A proline sat at one side of the binding site on the target, a DUF3572 domain-containing protein, offering its ring to a nanobody binder. The rest of the site was mostly helical, rich in leucine and alanine and dotted with charged side chains.

Target sequence: MAKREPEPGLQDAETVGLAALAFLAEDAPRLGRFLALTGIGPDQLRSAADAPETLLAVLDHLLGDESLLLVFASTRGIRPETLVPAREALARTLGSETVHE

Starting nanobody sequence: EVQLVESGGGTVQPGGSLRLSCEVSGTNFVILMMGWDRQAPGKQRELVATIIADDNTKYADSVKGRFAISRDKDKNTVYLEMNNLKPEDTAVYYCDVLYINRETLVYGDSWGQGTQVTVSS

The two are predicted to dock like this:
Amino acid sequence: MAKREPEPGLQDAETVGLAALAFLAEDAPRLGRFLALTGIGPDQLRSAADAPETLLAVLDHLLGDESLLLVFASTRGIRPETLVPAREALARTLGSETVHE
Amino acid sequence: EVQLVESGGGTVQPGGSLRLSCEVSGTNFVILMMGWDRQAPGKQRELVATIIADDNTKYADSVKGRFAISRDKDKNTVYLEMNNLKPEDTAVYYCDVLYINRETLVYGDSWGQGTQVTVSS
């Protein structure tokens, strides 16, 4: 068993990350800006649904843009601070709590 | 789950043009990326063009300036307009889509059955 608390049927950090990515994808300018800022290309997107580094990048993008974060949280009916535990869980999967350098 | 229906392939002389189209259908999905790959006989499949959002496009170097990818905003349909076709463009062209199911949040990657494009002198 991993080091996370039980979840009622919705996956923990992975689900939050995918919901965030879907939220960006609902709006073409938002998705486009995210990919431009992170440098994520088609090959990474094609393979990246299973990659915690991609989902971590999505959550970091939202956490670094307060107005966008608030829109996401309002749209999903969640509190913005719930993204922090999800982000930390993805970072632990990558073997570090601290983002590289 | 999504379904892809491709059309528009055929045989054309060098210098000719073709337009491929692919309609993506299904329920409760959000598209991350749409695109076209191709595979010539005996060769590895290669990326031809991608479109992210409505207008963020990328192309393989071998097709830049000759091919144009576009998307119909009112439908989940992607097009590949191919101009100045060359014999090396002969391949099976596959439409692909990366998506997230809005309800289950399952990430998916689907491809069509492919459509043959033949450029012969």

Residues are numbered sequentially along each chain, not by an antibody scheme. All structures were predicted and all outcomes computed from the modelled interface; nothing was measured.

All three of the binder's recognition loops took part. In CDR1, Val30, Leu32 and Met33 lay against target Leu21, Ala25, Glu26 and Pro42. In CDR2, Ile52, Ala53 and Lys58 met target Ala28, Leu31, Leu35 and Pro42. CDR3 covered the target stretches from Thr15 to Ala22 and from Leu45 to Ala49, and its Arg102 formed a salt bridge with target Glu26. Each round made substitutions in the best binder so far, called the template, and was judged against it.

Round 1 changed Lys58 to Phe and Ile100 to Tyr, and the pair underperformed the template in silico. Phe58 touched target Pro42, as the lysine had. In CDR3, Tyr100 kept target Ala22 but traded Leu21 for Leu18, while binder Leu105 lost target Ala19. The larger ring may have displaced the loop, though this round could not separate the two substitutions.

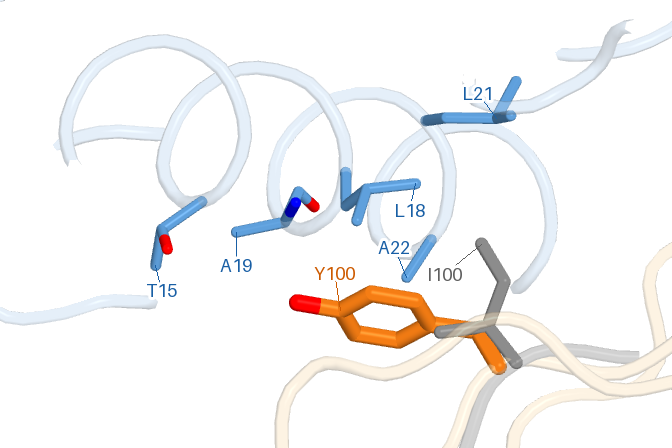
Ile100 to Tyr, with the old side chain gray, the new one orange, and target Thr15, Leu18, Ala19, Leu21 and Ala22 blue. Throughout, dashed lines are the polar contacts of just the one model drawn; some don't hold up in repeat predictions, and the text doesn't count them.

In round 2, Val30 to Trp underperformed by a wide margin. The valine had rested against target Ala25 and Glu26, and with tryptophan the binder could no longer be placed reliably. A residue lying against an alanine is close to the helix backbone, so there was probably too little room for an indole.

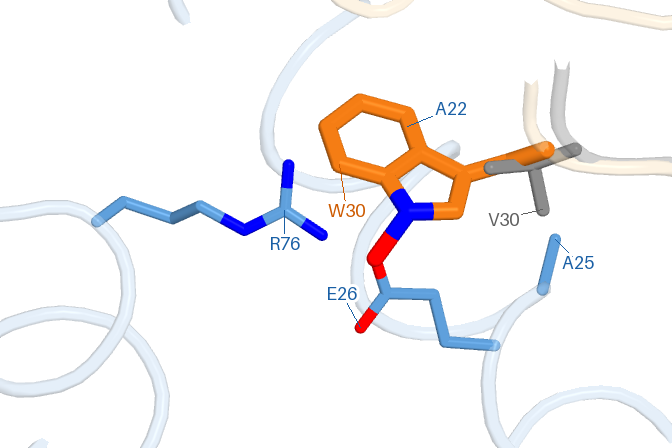
Val30 to Trp beside target Ala22, Ala25, Glu26 and Arg76.

Round 3 combined Leu32 to Asn with Asp109 to Tyr and fell far short of the template. Leu32 had contacted target Leu21, whereas Asp109 in CDR3 only grazed target Arg46. The new complex was too uncertain to read. A polar amide facing a leucine is a plausible cost, but the tyrosine may also have contributed.

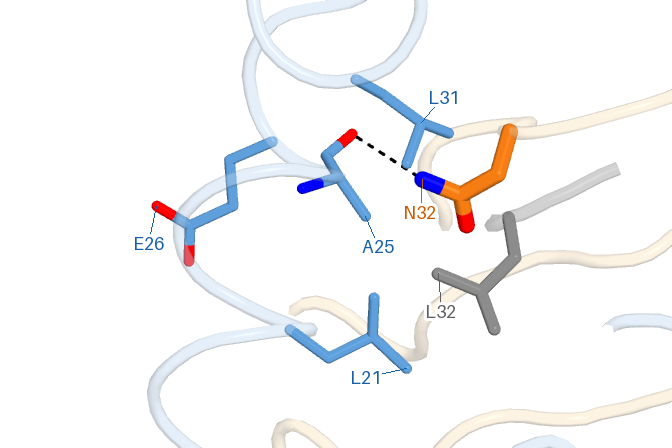
Leu32 to Asn near target Leu21, Ala25, Glu26 and Leu31.

Val30 to Lys and Leu105 to Val, tried in round 4, underperformed heavily in silico. No dependable binding arrangement emerged. Lysine put a long, charged chain where valine had met target Ala25 and Glu26, and the CDR3 substitution shortened a side chain that had spanned target Thr15, Leu18 and Ala19. Either could have been responsible.

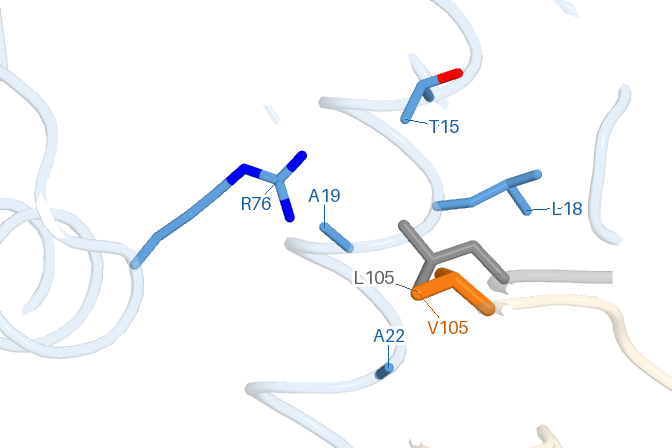
Leu105 to Val with target Thr15, Leu18, Ala19, Ala22 and Arg76.

Round 5 changed Lys58 to Tyr, which outperformed the template in silico. The residue still faced target Pro42, but an aromatic ring offers proline a broad, rigid surface that a flexible lysine cannot. Elsewhere, binder Ala53 gained target Leu31, binder Asp54 gained target Ala28, and binder Asp109 formed a salt bridge with target Arg46, suggesting that the wider interface had settled. Tyr58 was carried forward.

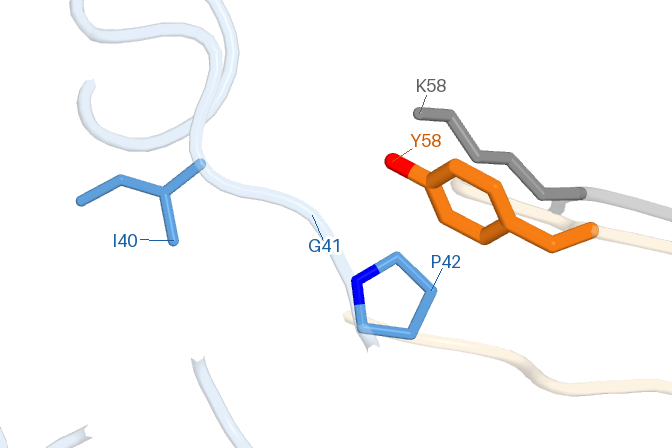
Lys58 to Tyr next to target Ile40, Gly41 and Pro42.

In round 6, Asp109 to Gly performed about level with the new template and was not kept. The salt bridge to target Arg46 disappeared, and binder Ile52 lost target Leu45, but binder Thr50 gained a hydrogen bond to the arginine. One polar partner may have stood in for another.

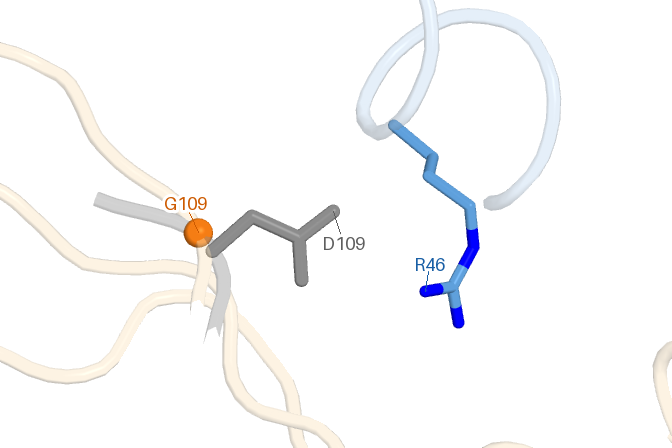
Asp109 to Gly near target Arg46.

Leu32 to Phe underperformed in round 7. The ring kept target Leu21 and also reached Ala22 and Ala25, yet binder Val30 lost target Ala22 and binder Ile100 lost target Leu21. The phenylalanine seemed to win its contacts by crowding out its neighbours, which is why a substitution has to be judged across the whole interface.

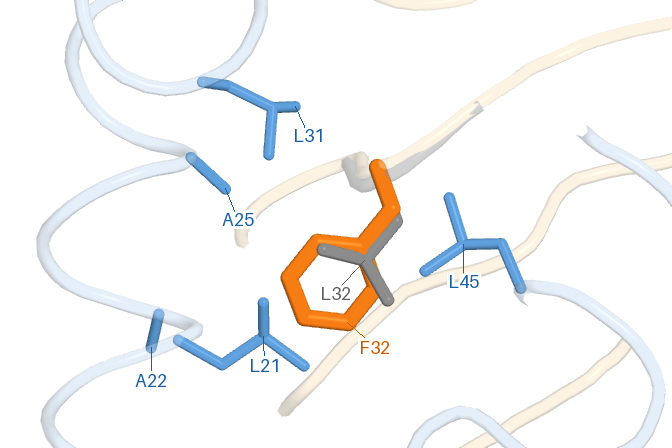
Leu32 to Phe among target Leu21, Ala22, Ala25, Leu31 and Leu45.

Round 8 paired Ile52 to Asn with Leu98 to Tyr, and the design underperformed severely. Ile52 had nestled against target Leu35, Pro42 and Leu45, with Leu98 of CDR3 sharing that last leucine. Afterwards the prediction gave no trustworthy placement. Added polarity, added bulk or both probably disrupted this hydrophobic cluster.

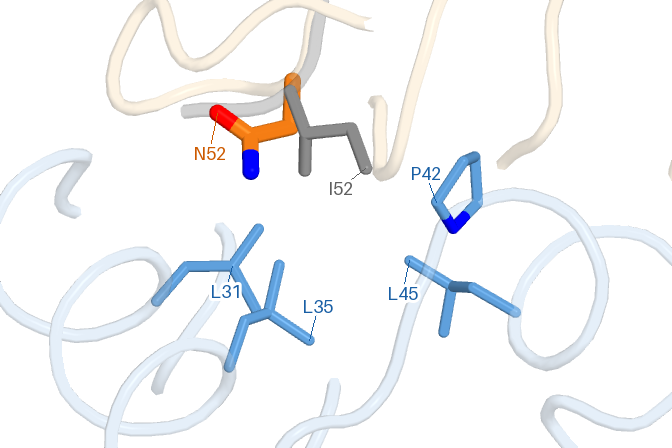
Ile52 to Asn with target Leu31, Leu35, Pro42 and Leu45.

Round 9 paired Asn56 to Ser with Leu105 to Asp, and the design outperformed the template in silico. In CDR2, Asn56 had only brushed target Gly32 and Leu35, and the serine made no lasting contact. Asp105 kept target Thr15 and Ala19, gave up Leu18 and formed a salt bridge with target Arg76. Binder Asp54 moved from target Ala28 to Leu31 and Gly32, while binder Thr50 and Ala53 lost their hold on target Pro42 and Leu31, respectively. A polar residue near the arginine plausibly helped, but neither substitution was tested alone. Both entered the template.

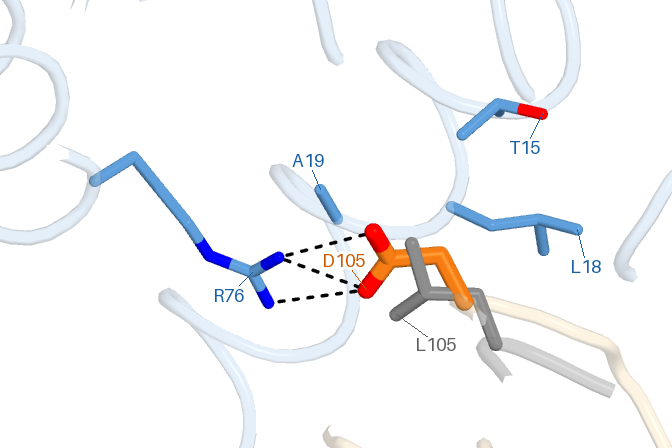
Leu105 to Asp beside target Thr15, Leu18, Ala19 and Arg76.

Thr104 to Ile with Asp105 to Gln, in round 10, roughly matched the template, which stayed as it was. Thr104 in CDR3 had skimmed target Thr15, and the isoleucine found no steady partner. Gln105 retained target Thr15 and Ala19, replacing the salt bridge with a hydrogen bond to that alanine's backbone, while binder Tyr107 lost target Leu18. A negative charge at position 105 therefore seemed dispensable.

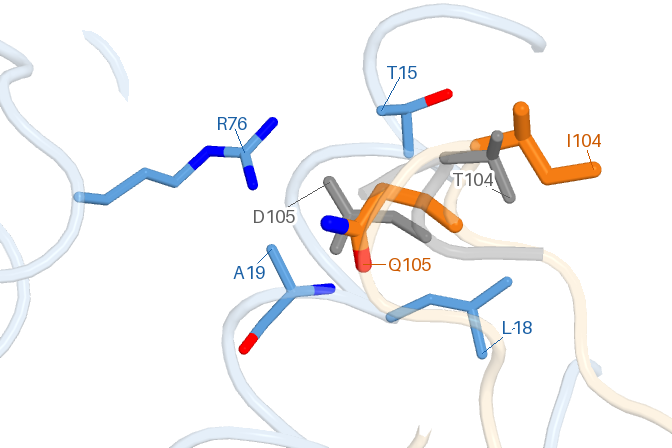
Asp105 to Gln and Thr104 to Ile with target Thr15, Leu18, Ala19 and Arg76.

In round 11, Asp55 to Tyr greatly underperformed in silico. This CDR2 aspartate had made only glancing contact with target Ala28, and the tyrosine held none consistently. Binder Thr50 regained target Pro42, and binder Asp54 exchanged target Leu31 for Ala28. These small shifts did not explain so large a drop.

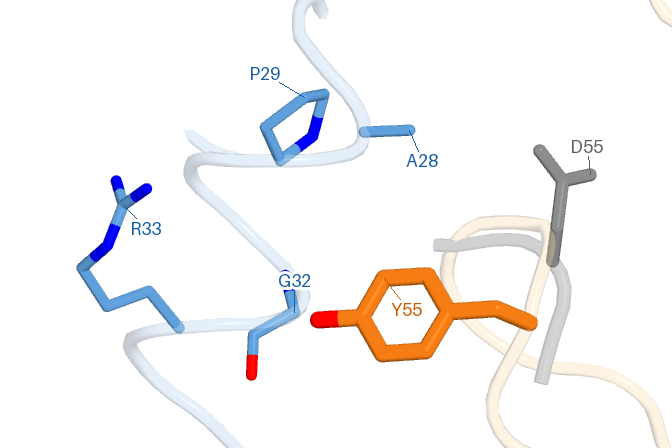
Asp55 to Tyr near target Ala28, Pro29, Gly32 and Arg33.

Round 12 tried Leu32 to Val, which came out about even and was not adopted. The shorter side chain let go of target Leu21 and only grazed Ala25 and Leu45. Set beside round 7, this suggested that the position tolerated a smaller hydrophobic residue more readily than a larger one.

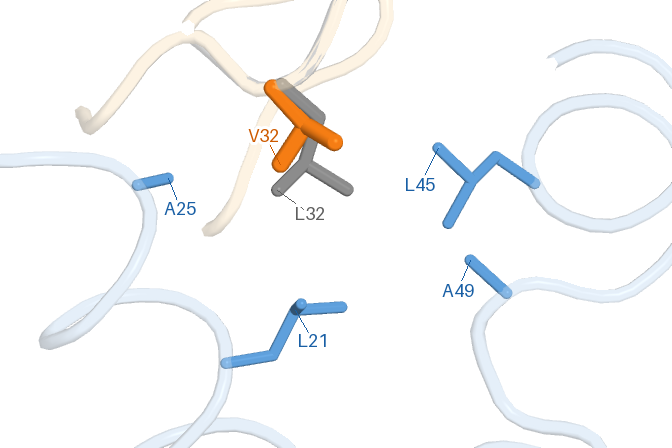
Leu32 to Val with target Leu21, Ala25, Leu45 and Ala49.

Thr104 to Leu made no appreciable difference in round 13, and the threonine stayed. Its faint contact with target Thr15 vanished and nothing replaced it. As with isoleucine earlier, the added hydrophobic surface apparently had nothing to rest against.

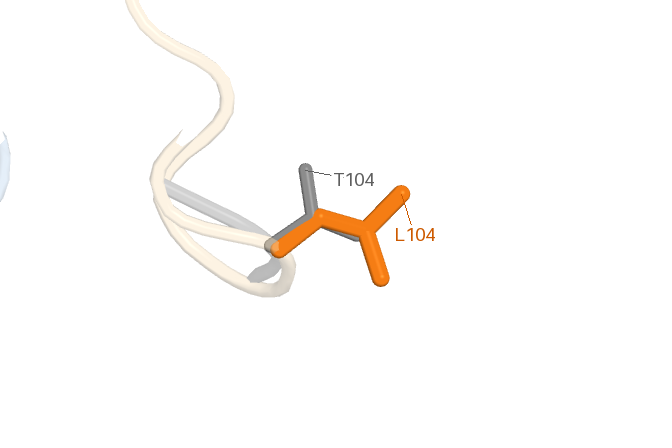
Thr104 to Leu, with no target residue close enough to be drawn.

Round 14 changed Ala53 to Tyr and underperformed the template by a long way. The alanine had sat just within reach of target Ala25, Ala28 and Leu31, and the variant could not be positioned with confidence. Light contact need not mean free space: the target was probably too close to admit a phenol ring.

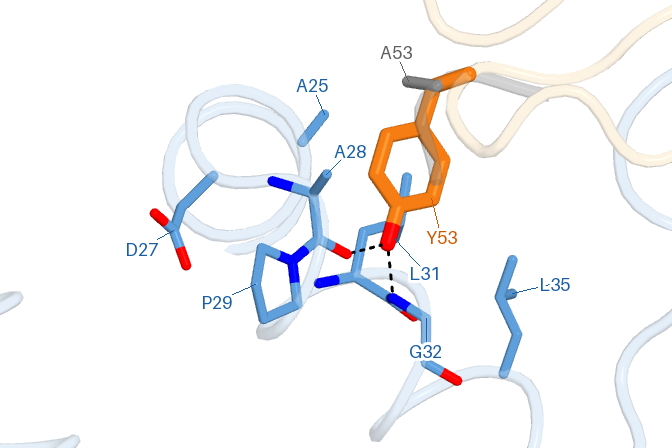
Ala53 to Tyr among target residues including Ala25, Ala28, Leu31 and Gly32.

At the same position, Ala53 to Pro underperformed in round 15, though less drastically. Proline pressed against target Leu31, while binder Asp54 lost that residue and binder Tyr107 lost a hydrogen bond to the backbone of target Arg46. A new salt bridge from binder Asp37 to that arginine and a contact between binder Tyr58 and target Asp43 did not compensate. Proline's extra bulk or restricted backbone may have suited CDR2 poorly.

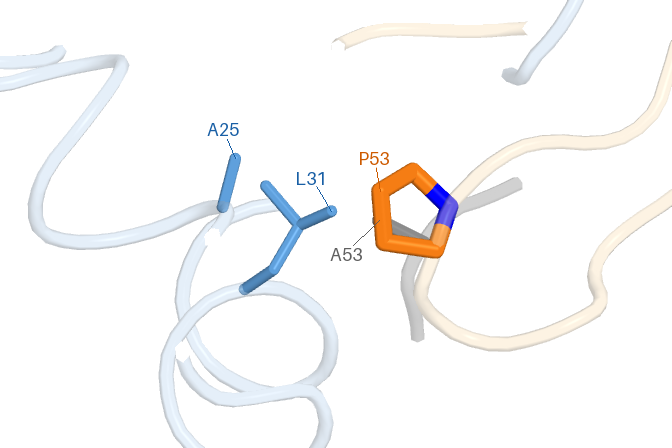
Ala53 to Pro beside target Ala25 and Leu31.

In round 16, Tyr58 to Phe was on a par with the template, so tyrosine remained. Both rings lay against target Pro42, implying that the ring mattered and the hydroxyl added little. This also pointed to Ile100 to Tyr as the likelier liability in round 1, although the template had changed since then.

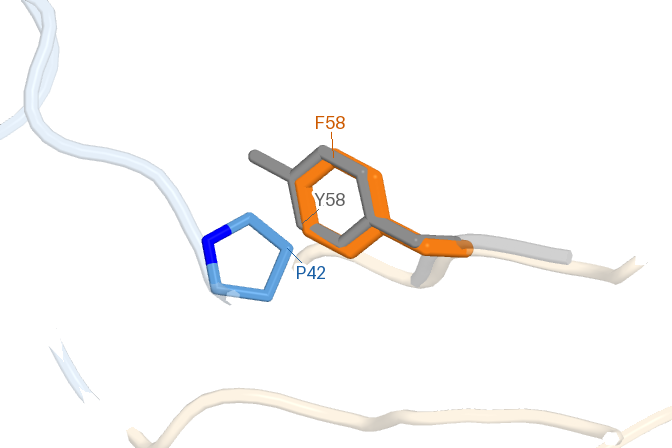
Tyr58 to Phe next to target Pro42.

Asp96 to Ser, in round 17, neither outperformed nor underperformed and was set aside. This CDR3 aspartate had formed a salt bridge with target Arg46, whereas serine made no stable contact. Binder Tyr107 lost its hydrogen bond to the arginine's backbone, but binder Asp37 took over the salt bridge and binder Trp111 came to lie against the arginine. Once again it appeared able to change partners at little cost.

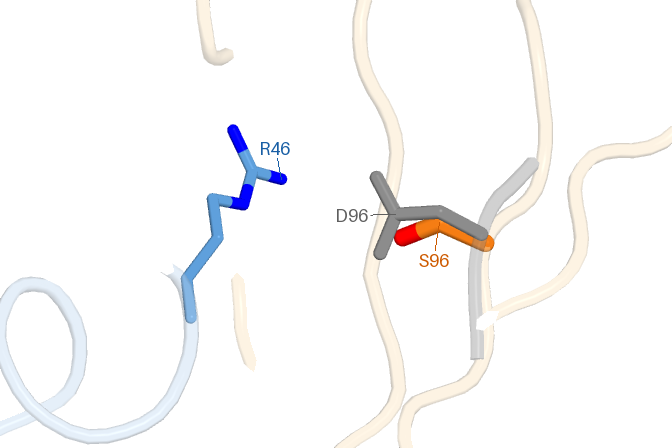
Asp96 to Ser near target Arg46.

Round 18 changed Tyr107 to Leu, which outperformed the template in silico and was carried forward. This CDR3 leucine kept the tyrosine's contacts with target Leu18, Ala49 and Asp50 but not its hydrogen bonds to the backbone of target Leu45 and Arg46. Binder Ile52 also lost target Leu35, and binder Asp96 lost its salt bridge. Such losses did not account for the gain. Perhaps leucine fitted more easily, or the hydrogen bonds had scarcely repaid the cost of taking a hydroxyl out of water.

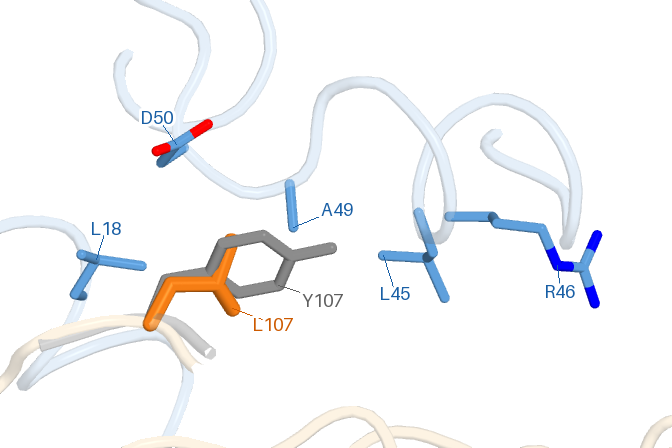
Tyr107 to Leu with target Leu18, Leu45, Arg46, Ala49 and Asp50.

In round 19, Leu98 to Met performed much like the template and was not retained. Its contact moved from target Leu45 to Arg46, suggesting that a flexible hydrophobic residue of similar size could find a comparable resting place.

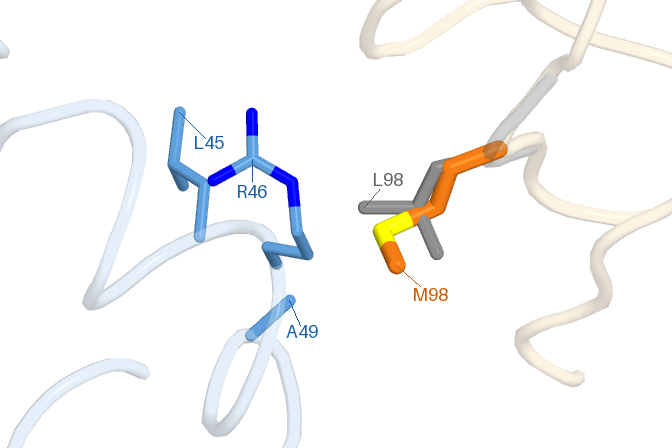
Leu98 to Met beside target Leu45, Arg46 and Ala49.

The best design overall was the template from round 18, carrying Asn56 to Ser, Lys58 to Tyr, Leu105 to Asp and Tyr107 to Leu. It far outperformed the starting nanobody in silico, and its interface was predicted with confidence.

Final nanobody sequence: EVQLVESGGGTVQPGGSLRLSCEVSGTNFVILMMGWDRQAPGKQRELVATIIADDSTYYADSVKGRFAISRDKDKNTVYLEMNNLKPEDTAVYYCDVLYINRETDVLGDSWGQGTQVTVSS

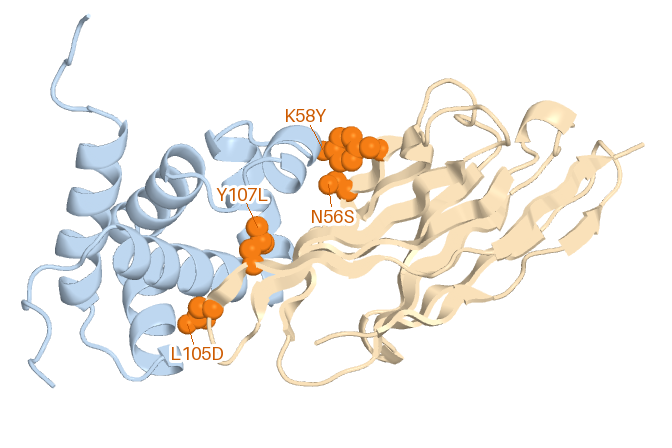
The whole final complex, with the target pale blue, the binder pale orange and the side chains that differ from the start as orange spheres.

For this target, the predictions favored a centre of compact hydrophobic side chains. Binder Val30, Leu32 and Ile100 covered the helical face around target Leu21, Ala22 and Ala25, while binder Met33, Ile52 and Leu98 gathered around target Pro42 and Leu45. Valine was tolerated at binder position 32 and methionine at 98. The clearest preferences were an aromatic ring at binder position 58 against target Pro42, and leucine over tyrosine at 107 against target Leu18, Ala49 and Asp50.

Around that centre, the favored designs met charges with polar groups. Binder Arg102 paired with target Glu26, although it was never varied. Binder position 105, near target Arg76, did well with aspartate or glutamine, each tested alongside another substitution. Target Arg46 accepted several partners and ended up hydrogen-bonded to binder Thr50 and resting against binder Met33 and framework Leu47.

The predictions disfavored large aromatic residues at binder positions 30, 32, 53 and 55, probably also at 100, and proline at 53. Polar or charged replacements at 30, 32 and 52, and tyrosine at 98, looked risky too, though they appeared only in pairs. Better predicted binding seemed to come from side chains that fitted their patch of the target and left room for their neighbours.